# Fitting a minibinder to an arginine-rich sheet

Arginine is an awkward surface to cover. Its charged tip wants water or a polar partner, while its long stem can lie against nonpolar groups. This site scatters several arginines across β-strands and a neighboring helix, with small and uncharged residues in between, so a binder has to deal with both kinds of chemistry at close quarters.

The target is an Activator of Hsp90 ATPase homologue 1/2-like C-terminal domain-containing protein from Actinomycetes, and the binder is a helical minibinder of 87 residues. Every structure and outcome here is computed rather than measured.

Target sequence: MSETGKSHEVSKQVGRTKGAGWQIGVSKTIDRPVEEVWDFVTSPAGVAIWLGEGVTVLTAKGTGYQTTDGTHGELRSYRDLDRIRLTWQPPDWSHDTTLQLAVSPTGSGRARLVMHQERLADATEREQQRRHWQGVVTALAAAITAD

Starting binder: NNLSPEAKRLLRELMKRLAKMDKVLSILENLNLDPEFMQKVVQIFALAVYLRAYVGDGDMSAEEALEEFEEYEKRYYDAIEDYIKSQ

A model of the two together, with the target as the first chain:
Amino acid sequence: MSETGKSHEVSKQVGRTKGAGWQIGVSKTIDRPVEEVWDFVTSPAGVAIWLGEGVTVLTAKGTGYQTTDGTHGELRSYRDLDRIRLTWQPPDWSHDTTLQLAVSPTGSGRARLVMHQERLADATEREQQRRHWQGVVTALAAAITAD
Amino acid sequence: NNLSPEAKRLLRELMKRLAKMDKVLSILENLNLDPEFMQKVVQIFALAVYLRAYVGDGDMSAEEALEEFEEYEKRYYDAIEDYIKSQ
């Protein structure tokens, strides 16, 4: 795999774990307690928003999943009320990535939802994925606060 | 959960400093600042948050995570300082 060797390449300059590739992160603060946010993002409705349709149970380490549009992977770690980490590869990609969804309390009884992805192939893929996950966290926040 | 006492100490230090970054980010979010700037600081923050998962899953030692965290922490506050100076 060849990457441009430009000074903006994140993997070398930032000192992150080897093999992480290009990375992105997005965050959204939600005016709900962490328990409520977590219950939604782990519910079938929430999973449909951030992972895709056709995935109904995602709790056991090592569990494989596949969405109706062909995205697949397996659960790497699950820590209740904290984070989900899984591999994520949509159809027609030649490589997987690692995706993490994390929640934490932030002041005034609110929660912060963070998504992070690593092992992206290049800067173009990173920017496309950043826009995608930004849309996802926005959609999750809207769904959680609609009721 | 089988972390050494030293690793636990380093993770507590990381979490404490991460909480300070979170508090700063919450303040920035209430100021209706430039969206492009906000995207930059959120991205750095999310990378910093991710480091503790690496330790928890055994992909990185607590020592390595704190070193990398300090680089993200510096970039975070530098970006904020640069933005303030540009205003």
């Amino acid at each position: 795999m060849s990457e441009t060797g430009k000074s903006h390449e994140v993997s070398k300059q930032v000192g992150r774990t080897k093999g992480a590739g290009w990375q992105i992160g997005v965050s959204k603060t939600i005016d709900r307690p962490v328990e409520e946010v977590w219950d939604f993002v782990t519910s079938p409705a929430g999973v449909a928003i951030w992972l895709g349709e056709g995935v109904t149970v995602l709790t056991a380490k090592g569990t494989g999943y596949q969405t109706t549009d062909g995205t697949h992977g397996e659960l790497r770690s699950y820590r209740d009320l904290d984070r989900i980490r899984l591999t994520w590869q949509p159809p027609d990609w030649s490589h997987d990535t690692t995706l993490q969804l994390a929640v934490s309390p932030t002041g005034s009884g609110r929660a912060r939802l963070v998504m992070h992805q690593e092992r992206l192939a290049d800067a173009t893929e990173r920017e496309q994925q950043r826009r995608h996950w930004q849309g996802v966290v926005t959609a999750l926040a809207a769904a959680i606060t609609a009721d | 959960n089988n972390l050494s006492p030293e690793a636990k100490r380093l993770l507590r230090e990381l979490m404490k400093r991460l909480a300070k970054m979170d508090k700063v980010l919450s303040i920035l979010e209430n100021l209706n600042l430039d969206p492009e700037f906000m995207q930059k600081v959120v991205q750095i923050f999310a990378l910093a948050v991710y480091l503790r998962a690496y330790v928890g899953d055994g992909d990185m030692s607590a020592e390595e995570a704190l070193e990398e965290f300090e680089e993200y922490e510096k970039r975070y506050y530098d970006a904020i300082e640069d933005y303030i100076k540009s205003q």

Each trial makes one or two substitutions in the template, meaning the best binder so far, and is compared with it.

## Trial 1: Q43→S

What is the predicted binding outcome of Q43→S? A reduction. On binder helix 2, Q43 only grazes the target's Q23, I24, G25, R126 and R130, and the shorter serine just brushes target V14 and G25. Binder S26 also loses its hydrogen bond to target T106, so part of the cost may arise elsewhere.

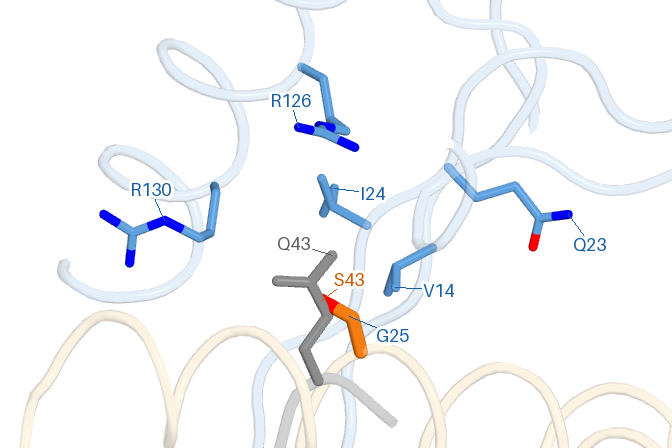
Q43→S near target V14, Q23, I24, G25, R126 and R130, with the old side chain gray, the new one orange and target residues blue. Here and below, any dashes link polar atoms that lie close in one sampled model; only those that persist from model to model count as bonds in the text.

## Trial 2: Y50→F

Where does Y50→F stand relative to the template? Ahead in predicted binding, so it becomes the template. The helix 2 tyrosine hydrogen-bonds to target R85 and E118. Lacking the hydroxyl, phenylalanine gives up those partners, keeps target Q100 and H116, and settles against L101, A102 and V114.

Binder Q43 also gains contacts with target I24 and G25, and binder Y54 a hydrogen bond to target Q100. The tyrosine's polar tip may hold this region in a less favorable arrangement.

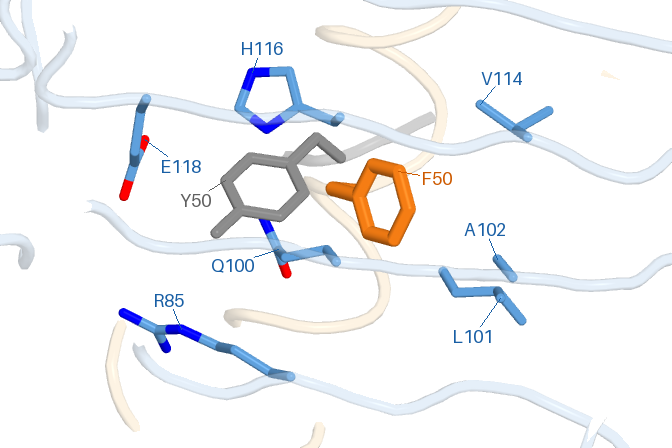
Y50→F among target R85, Q100, L101, A102, V114, H116 and E118.

## Trial 3: Q43→F

If the template acquires Q43→F, which way does binding move? Sharply downward, by prediction. Q43 now rests against target I24 and hydrogen-bonds to the backbone of G25. A phenylalanine side chain cannot make that bond, but the variant has no reliable modelled placement, so the cause is uncertain.

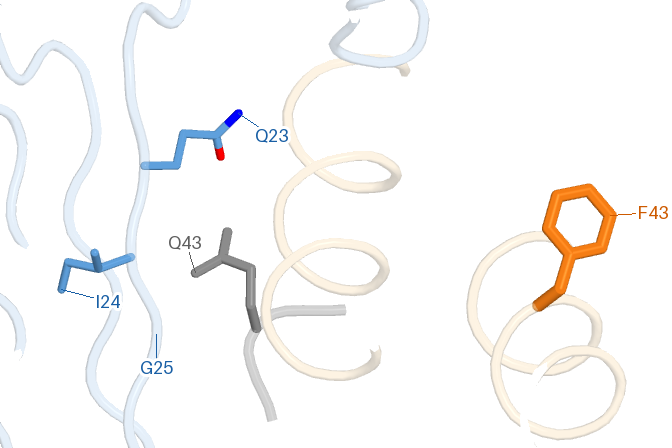
Q43→F laid onto the earlier design's pose, beside target Q23, I24 and G25.

## Trial 4: V49→I

Is V49→I likely to compromise the binder's hold? Yes, the modelled hold weakens. Valine on helix 2 lightly touches target A102 and V114, while isoleucine skims S104 and V114. Binder Q43 trades its hydrogen bond to target G25 for one to R126, suggesting that the extra carbon nudges the helix.

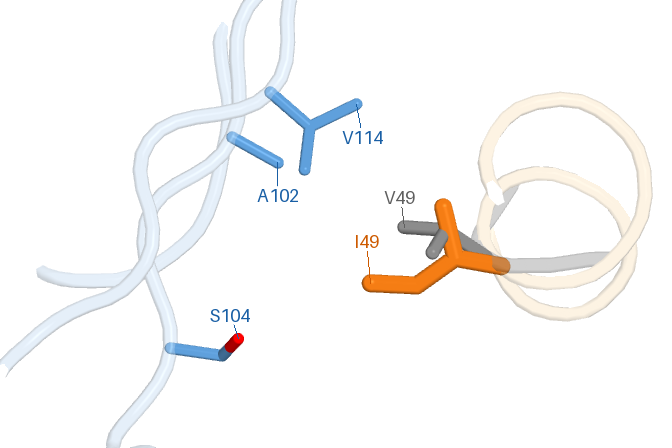
V49→I beside target A102, S104 and V114.

## Trial 5: Q43→I

Is the predicted effect of Q43→I on affinity positive, negative or null? Strongly negative. Isoleucine lacks the amide that bonds to the target's G25 backbone, which may matter in this template. With no trustworthy pose for the variant, contacts cannot confirm that.

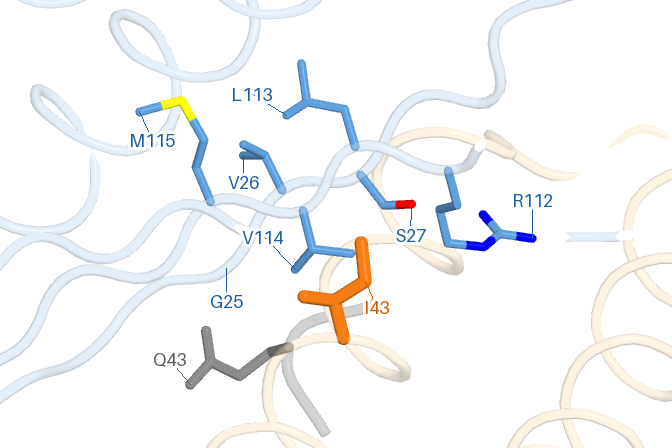
Q43→I laid onto the earlier design's pose, with target G25, V26, S27 and R112 through M115.

## Trial 6: L25→F

What does L25→F do to computed binding? It reduces it. Leucine on helix 1 lies against target R112, and phenylalanine keeps that contact while adding S27. Farther away, the backbone of binder G56 loses its hydrogen bond to target R79. The larger ring may gain local contact at the expense of overall fit.

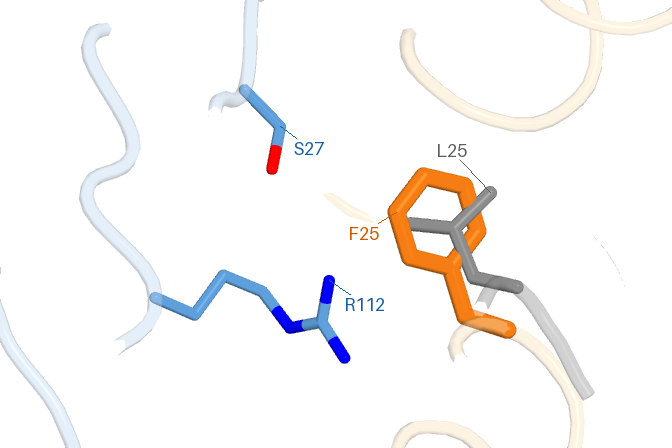
L25→F next to target S27 and R112.

## Trial 7: D22→E

Where does D22→E rank against the template? About level in predicted binding, so D22 stays. Either acid on helix 1 hydrogen-bonds to target T106 and forms a salt bridge with R112. Glutamate adds some packing against that arginine, but the shared carboxylate seems to matter more than length.

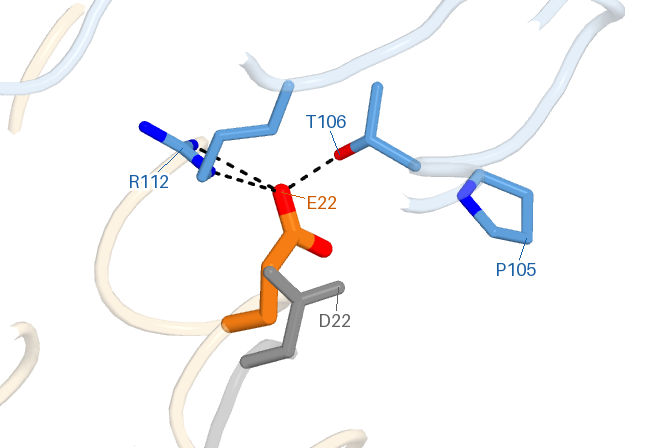
D22→E with target P105, T106 and R112.

## Trial 8: D59→H

Suppose the template takes on D59→H: where is binding expected to go? Downward. This loop aspartate forms a salt bridge with target R85, which the mostly neutral histidine hardly reaches. The lost charge pair is the likely cause, though hydrogen bonds to target G25 and R79 disappear too.

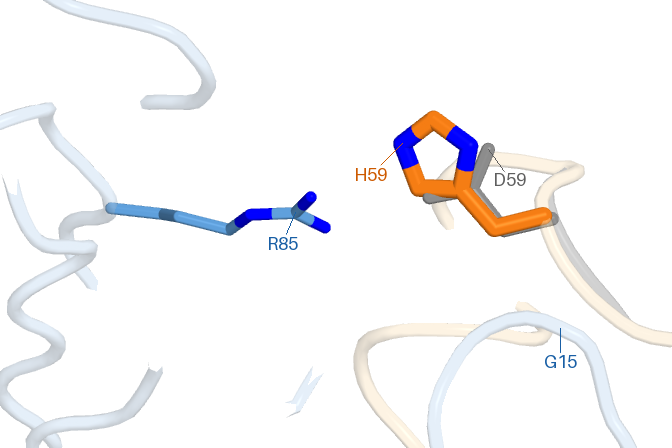
D59→H near target G15 and R85.

## Trial 9: G56→E

Would G56→E loosen the binder's hold? Probably not: the predicted hold tightens, and the substitution joins the template. Glycine, late in helix 2, offers only a backbone hydrogen bond to target R79. Glutamate forms salt bridges with target R79 and R83, which apparently outweigh sitting close to the target's negative D82.

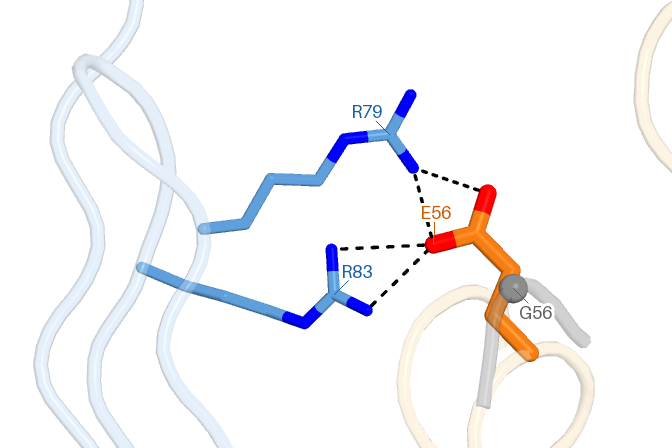
G56→E beside target R79 and R83.

## Trial 10: D57→R

Does D57→R raise affinity, lower it or leave it alone? It lowers predicted affinity greatly. On helix 2, D57 hydrogen-bonds to target S77 and pairs with R83 and R85. Arginine finds a hydrogen bond to target Q100 but puts positive charge beside R85, which also loses its contacts with binder Y54 and D59. Repulsion plausibly unsettles the whole cluster.

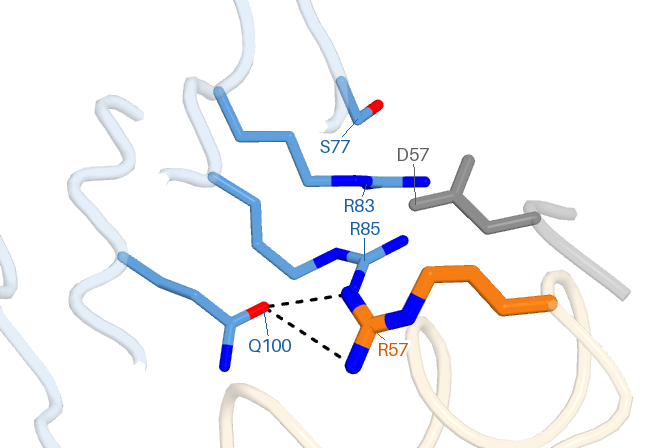
D57→R among target S77, R83, R85 and Q100.

## Trial 11: V42→R and Y54→L

What is the outcome of pairing V42→R with Y54→L? A large drop in predicted binding. Both sit on helix 2. Valine covers target V26 and S27, whereas arginine retains only S27. Tyrosine lies against target R16, R85 and Q100 and hydrogen-bonds to Q100 and E118, whereas leucine merely grazes R85. Either loss could be costly, and this trial cannot separate them.

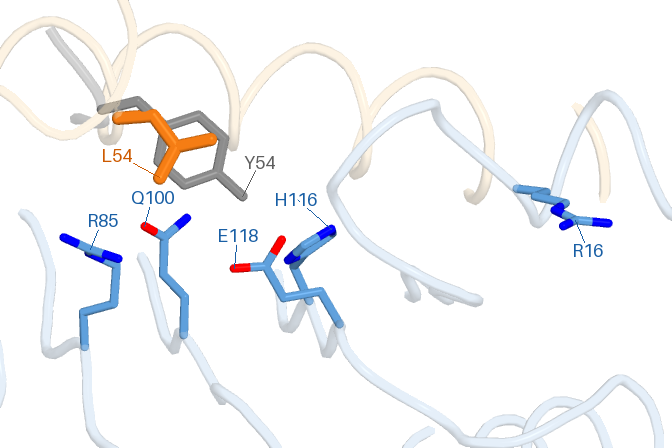
Y54→L with target R16, R85, Q100, H116 and E118.

## Trial 12: Q43→E

How does Q43→E compare with the template? It is roughly level in computed binding and is not kept. In the current template, Q43 only skims target G25, R126 and R130. Glutamate gains a salt bridge to target R126, and binder Q39 a hydrogen bond to target R130. The cost of drawing a charge out of water may cancel those gains.

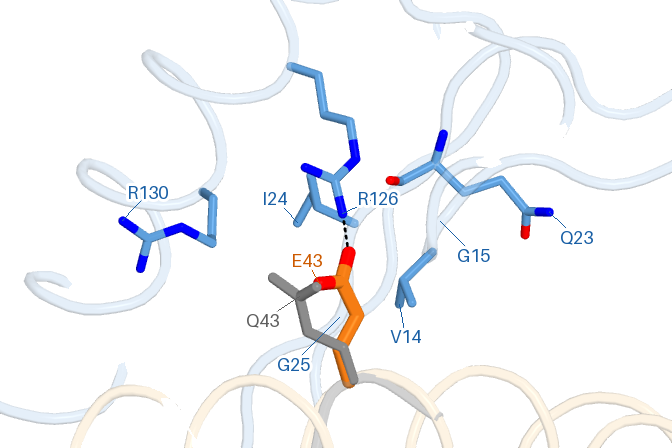
Q43→E near target Q23, I24, G25, R126 and R130.

## Trial 13: E29→L

If E29→L enters the template, which way does modelled binding move? Downward. The helix 1 glutamate hydrogen-bonds to target T29 and forms a salt bridge with R112. Leucine can do neither and scarcely meets those residues, so this spot appears to prefer a polar, negative partner.

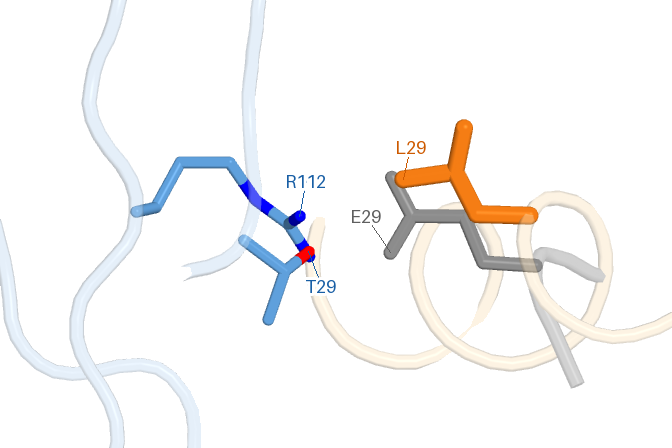
E29→L beside target T29 and R112.

## Trial 14: E56→S and R75→S

Are E56→S and R75→S together likely to weaken the hold? Yes, according to the prediction. Serine at 56 replaces the salt bridges to target R79 and R83 with faint contact. On helix 3, position 75 only shifts from brushing target S11 to brushing Q13. The lost bridges are the likelier explanation, though neither substitution is tested alone.

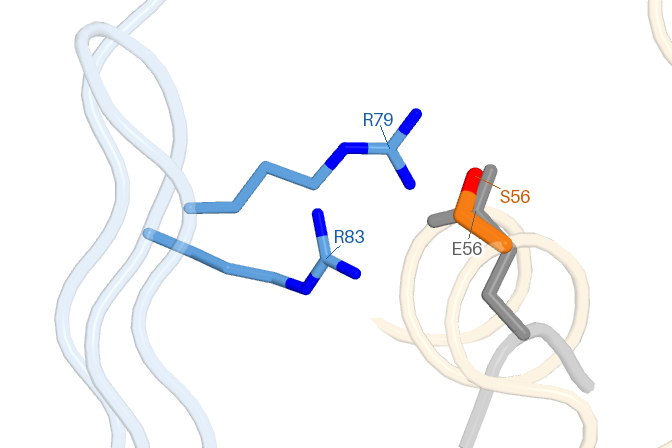
E56→S next to target R79 and R83.

## Trial 15: Q39→M and Y54→F

Is the combined effect of Q39→M and Y54→F positive, negative or null? Negative for predicted affinity. On helix 2, Q39 rests against target R130, which methionine hardly touches. Phenylalanine at 54 preserves packing with target R16, R85 and Q100 but drops the hydrogen bonds to Q100 and E118. The hydroxyl may be useful here, although the change at 39 could share the blame.

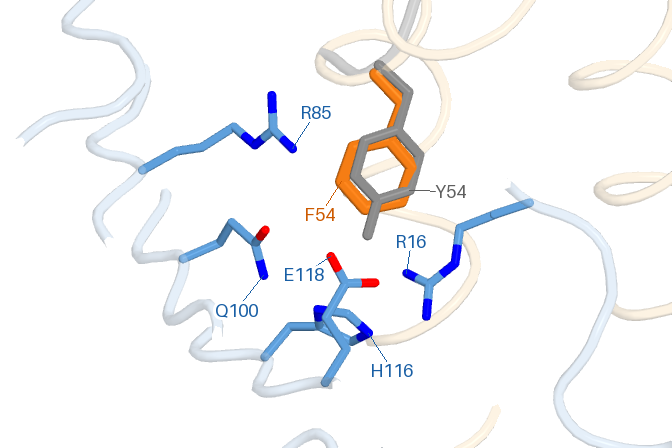
Y54→F among target R16, R85, Q100, H116 and E118.

## Trial 16: E36→K and Q43→F

What happens to binding with E36→K plus Q43→F? It is predicted to improve, and both helix 2 substitutions enter the template. Position 36 has no lasting target contact before or after. F43 turns glutamine's glancing contacts into packing against target Q23 and I24, while binder D22 and F45 gain packing with target T106 and V114, respectively.

Q43→F alone fares far worse in trial 3, but here the binder also carries E56 and K36, and the outgoing glutamine no longer bonds to target G25. Context evidently matters, and neither substitution can take sole credit.

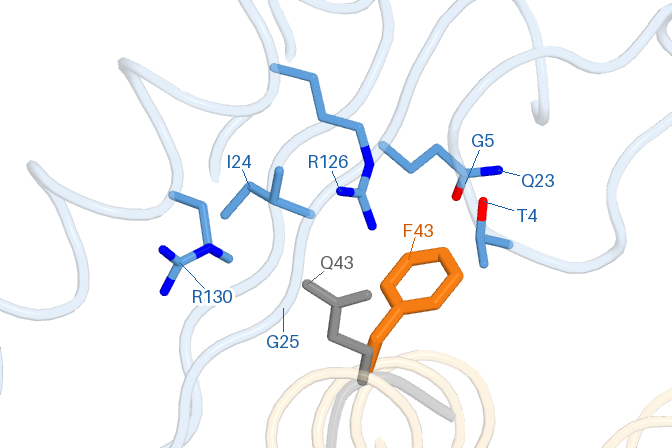
Q43→F with target T4, G5, Q23, I24, G25, R126 and R130.

## Trial 17: Q39→F

Where does Q39→F stand against the template? About even in predicted binding, so Q39 remains. Glutamine and phenylalanine both lean on target R130, and the ring seems to offer no advantage over the amide.

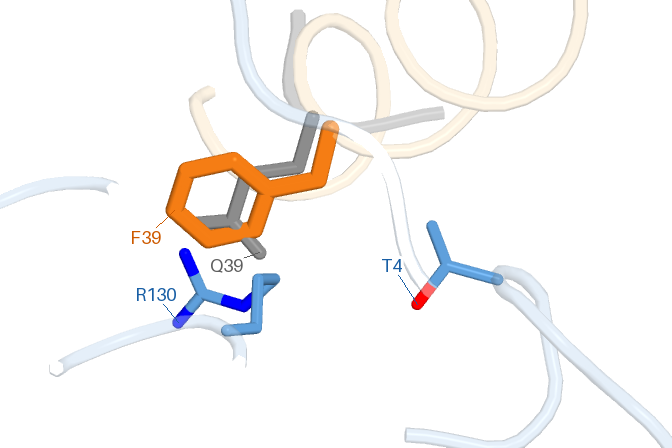
Q39→F near target T4 and R130.

## Trial 18: F50→S

If the template acquires F50→S, where does binding go? Probably nowhere: the prediction stays about flat, and F50 is retained. Phenylalanine contacts target Q100, L101, A102 and H116, while serine keeps only H116. The binder shifts, however, bringing its L47 against target Q23 and moving its Y54 from target Q100 to E118. Those new contacts may compensate for the missing ring.

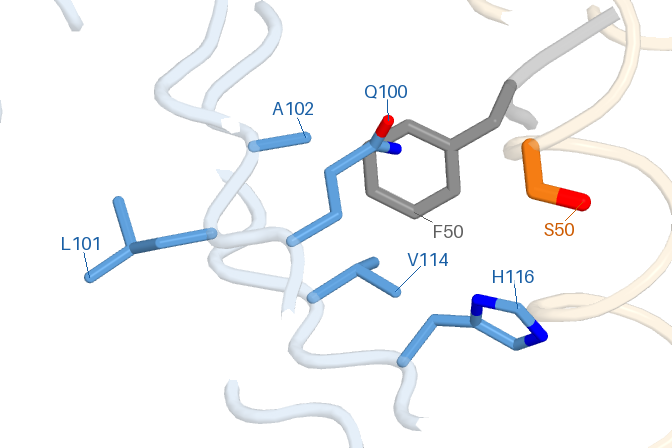
F50→S among target Q100, L101, A102, V114 and H116.

## The design with E36→K, Q43→F, Y50→F and G56→E

The best design overall is the template from trial 16. Its predicted binding is far better than the starting binder's, and its interface is modelled with confidence.

Final binder: NNLSPEAKRLLRELMKRLAKMDKVLSILENLNLDPKFMQKVVFIFALAVFLRAYVEDGDMSAEEALEEFEEYEKRYYDAIEDYIKSQ

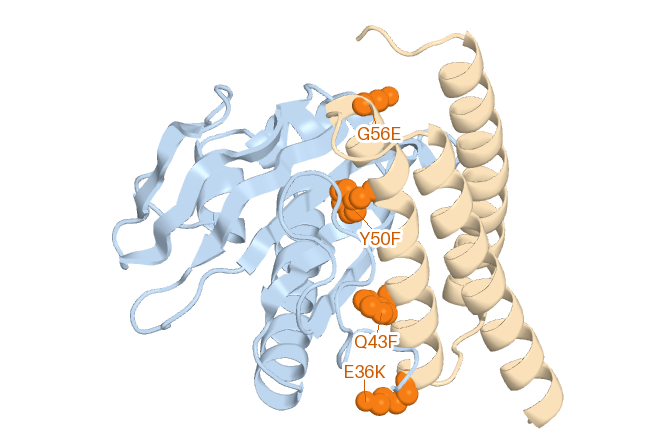
The whole final complex, with the target pale blue, the binder pale orange and side chains that differ from the start as orange spheres.

## What this target wants from a binder

The predictions favor acids facing the arginines of the target's sheet. Binder E56, D57 and D59 engage the cluster of target R79, R83 and R85. Binder D22 and E29 pair with target R112, with either acid acceptable at 22 and L25 packing alongside.

Between these charged patches, helix 2 supplies most of the packing. Binder V42 and A46 cover target G25 through S27, and Y54 offers target Q100 both a ring and a hydrogen bond. At binder position 50, phenylalanine is favored over tyrosine, though serine does about as well as phenylalanine in a shifted pose. F43 is favored only in the company of K36 and E56, while position 39 accepts glutamine or phenylalanine.

The predictions argue against removing the binder's interface acids, and especially against a positive charge at 57. They also disfavor extra bulk at 25 and 49, and serine or isoleucine at 43, a position where any choice needs judging in the sequence that will carry it.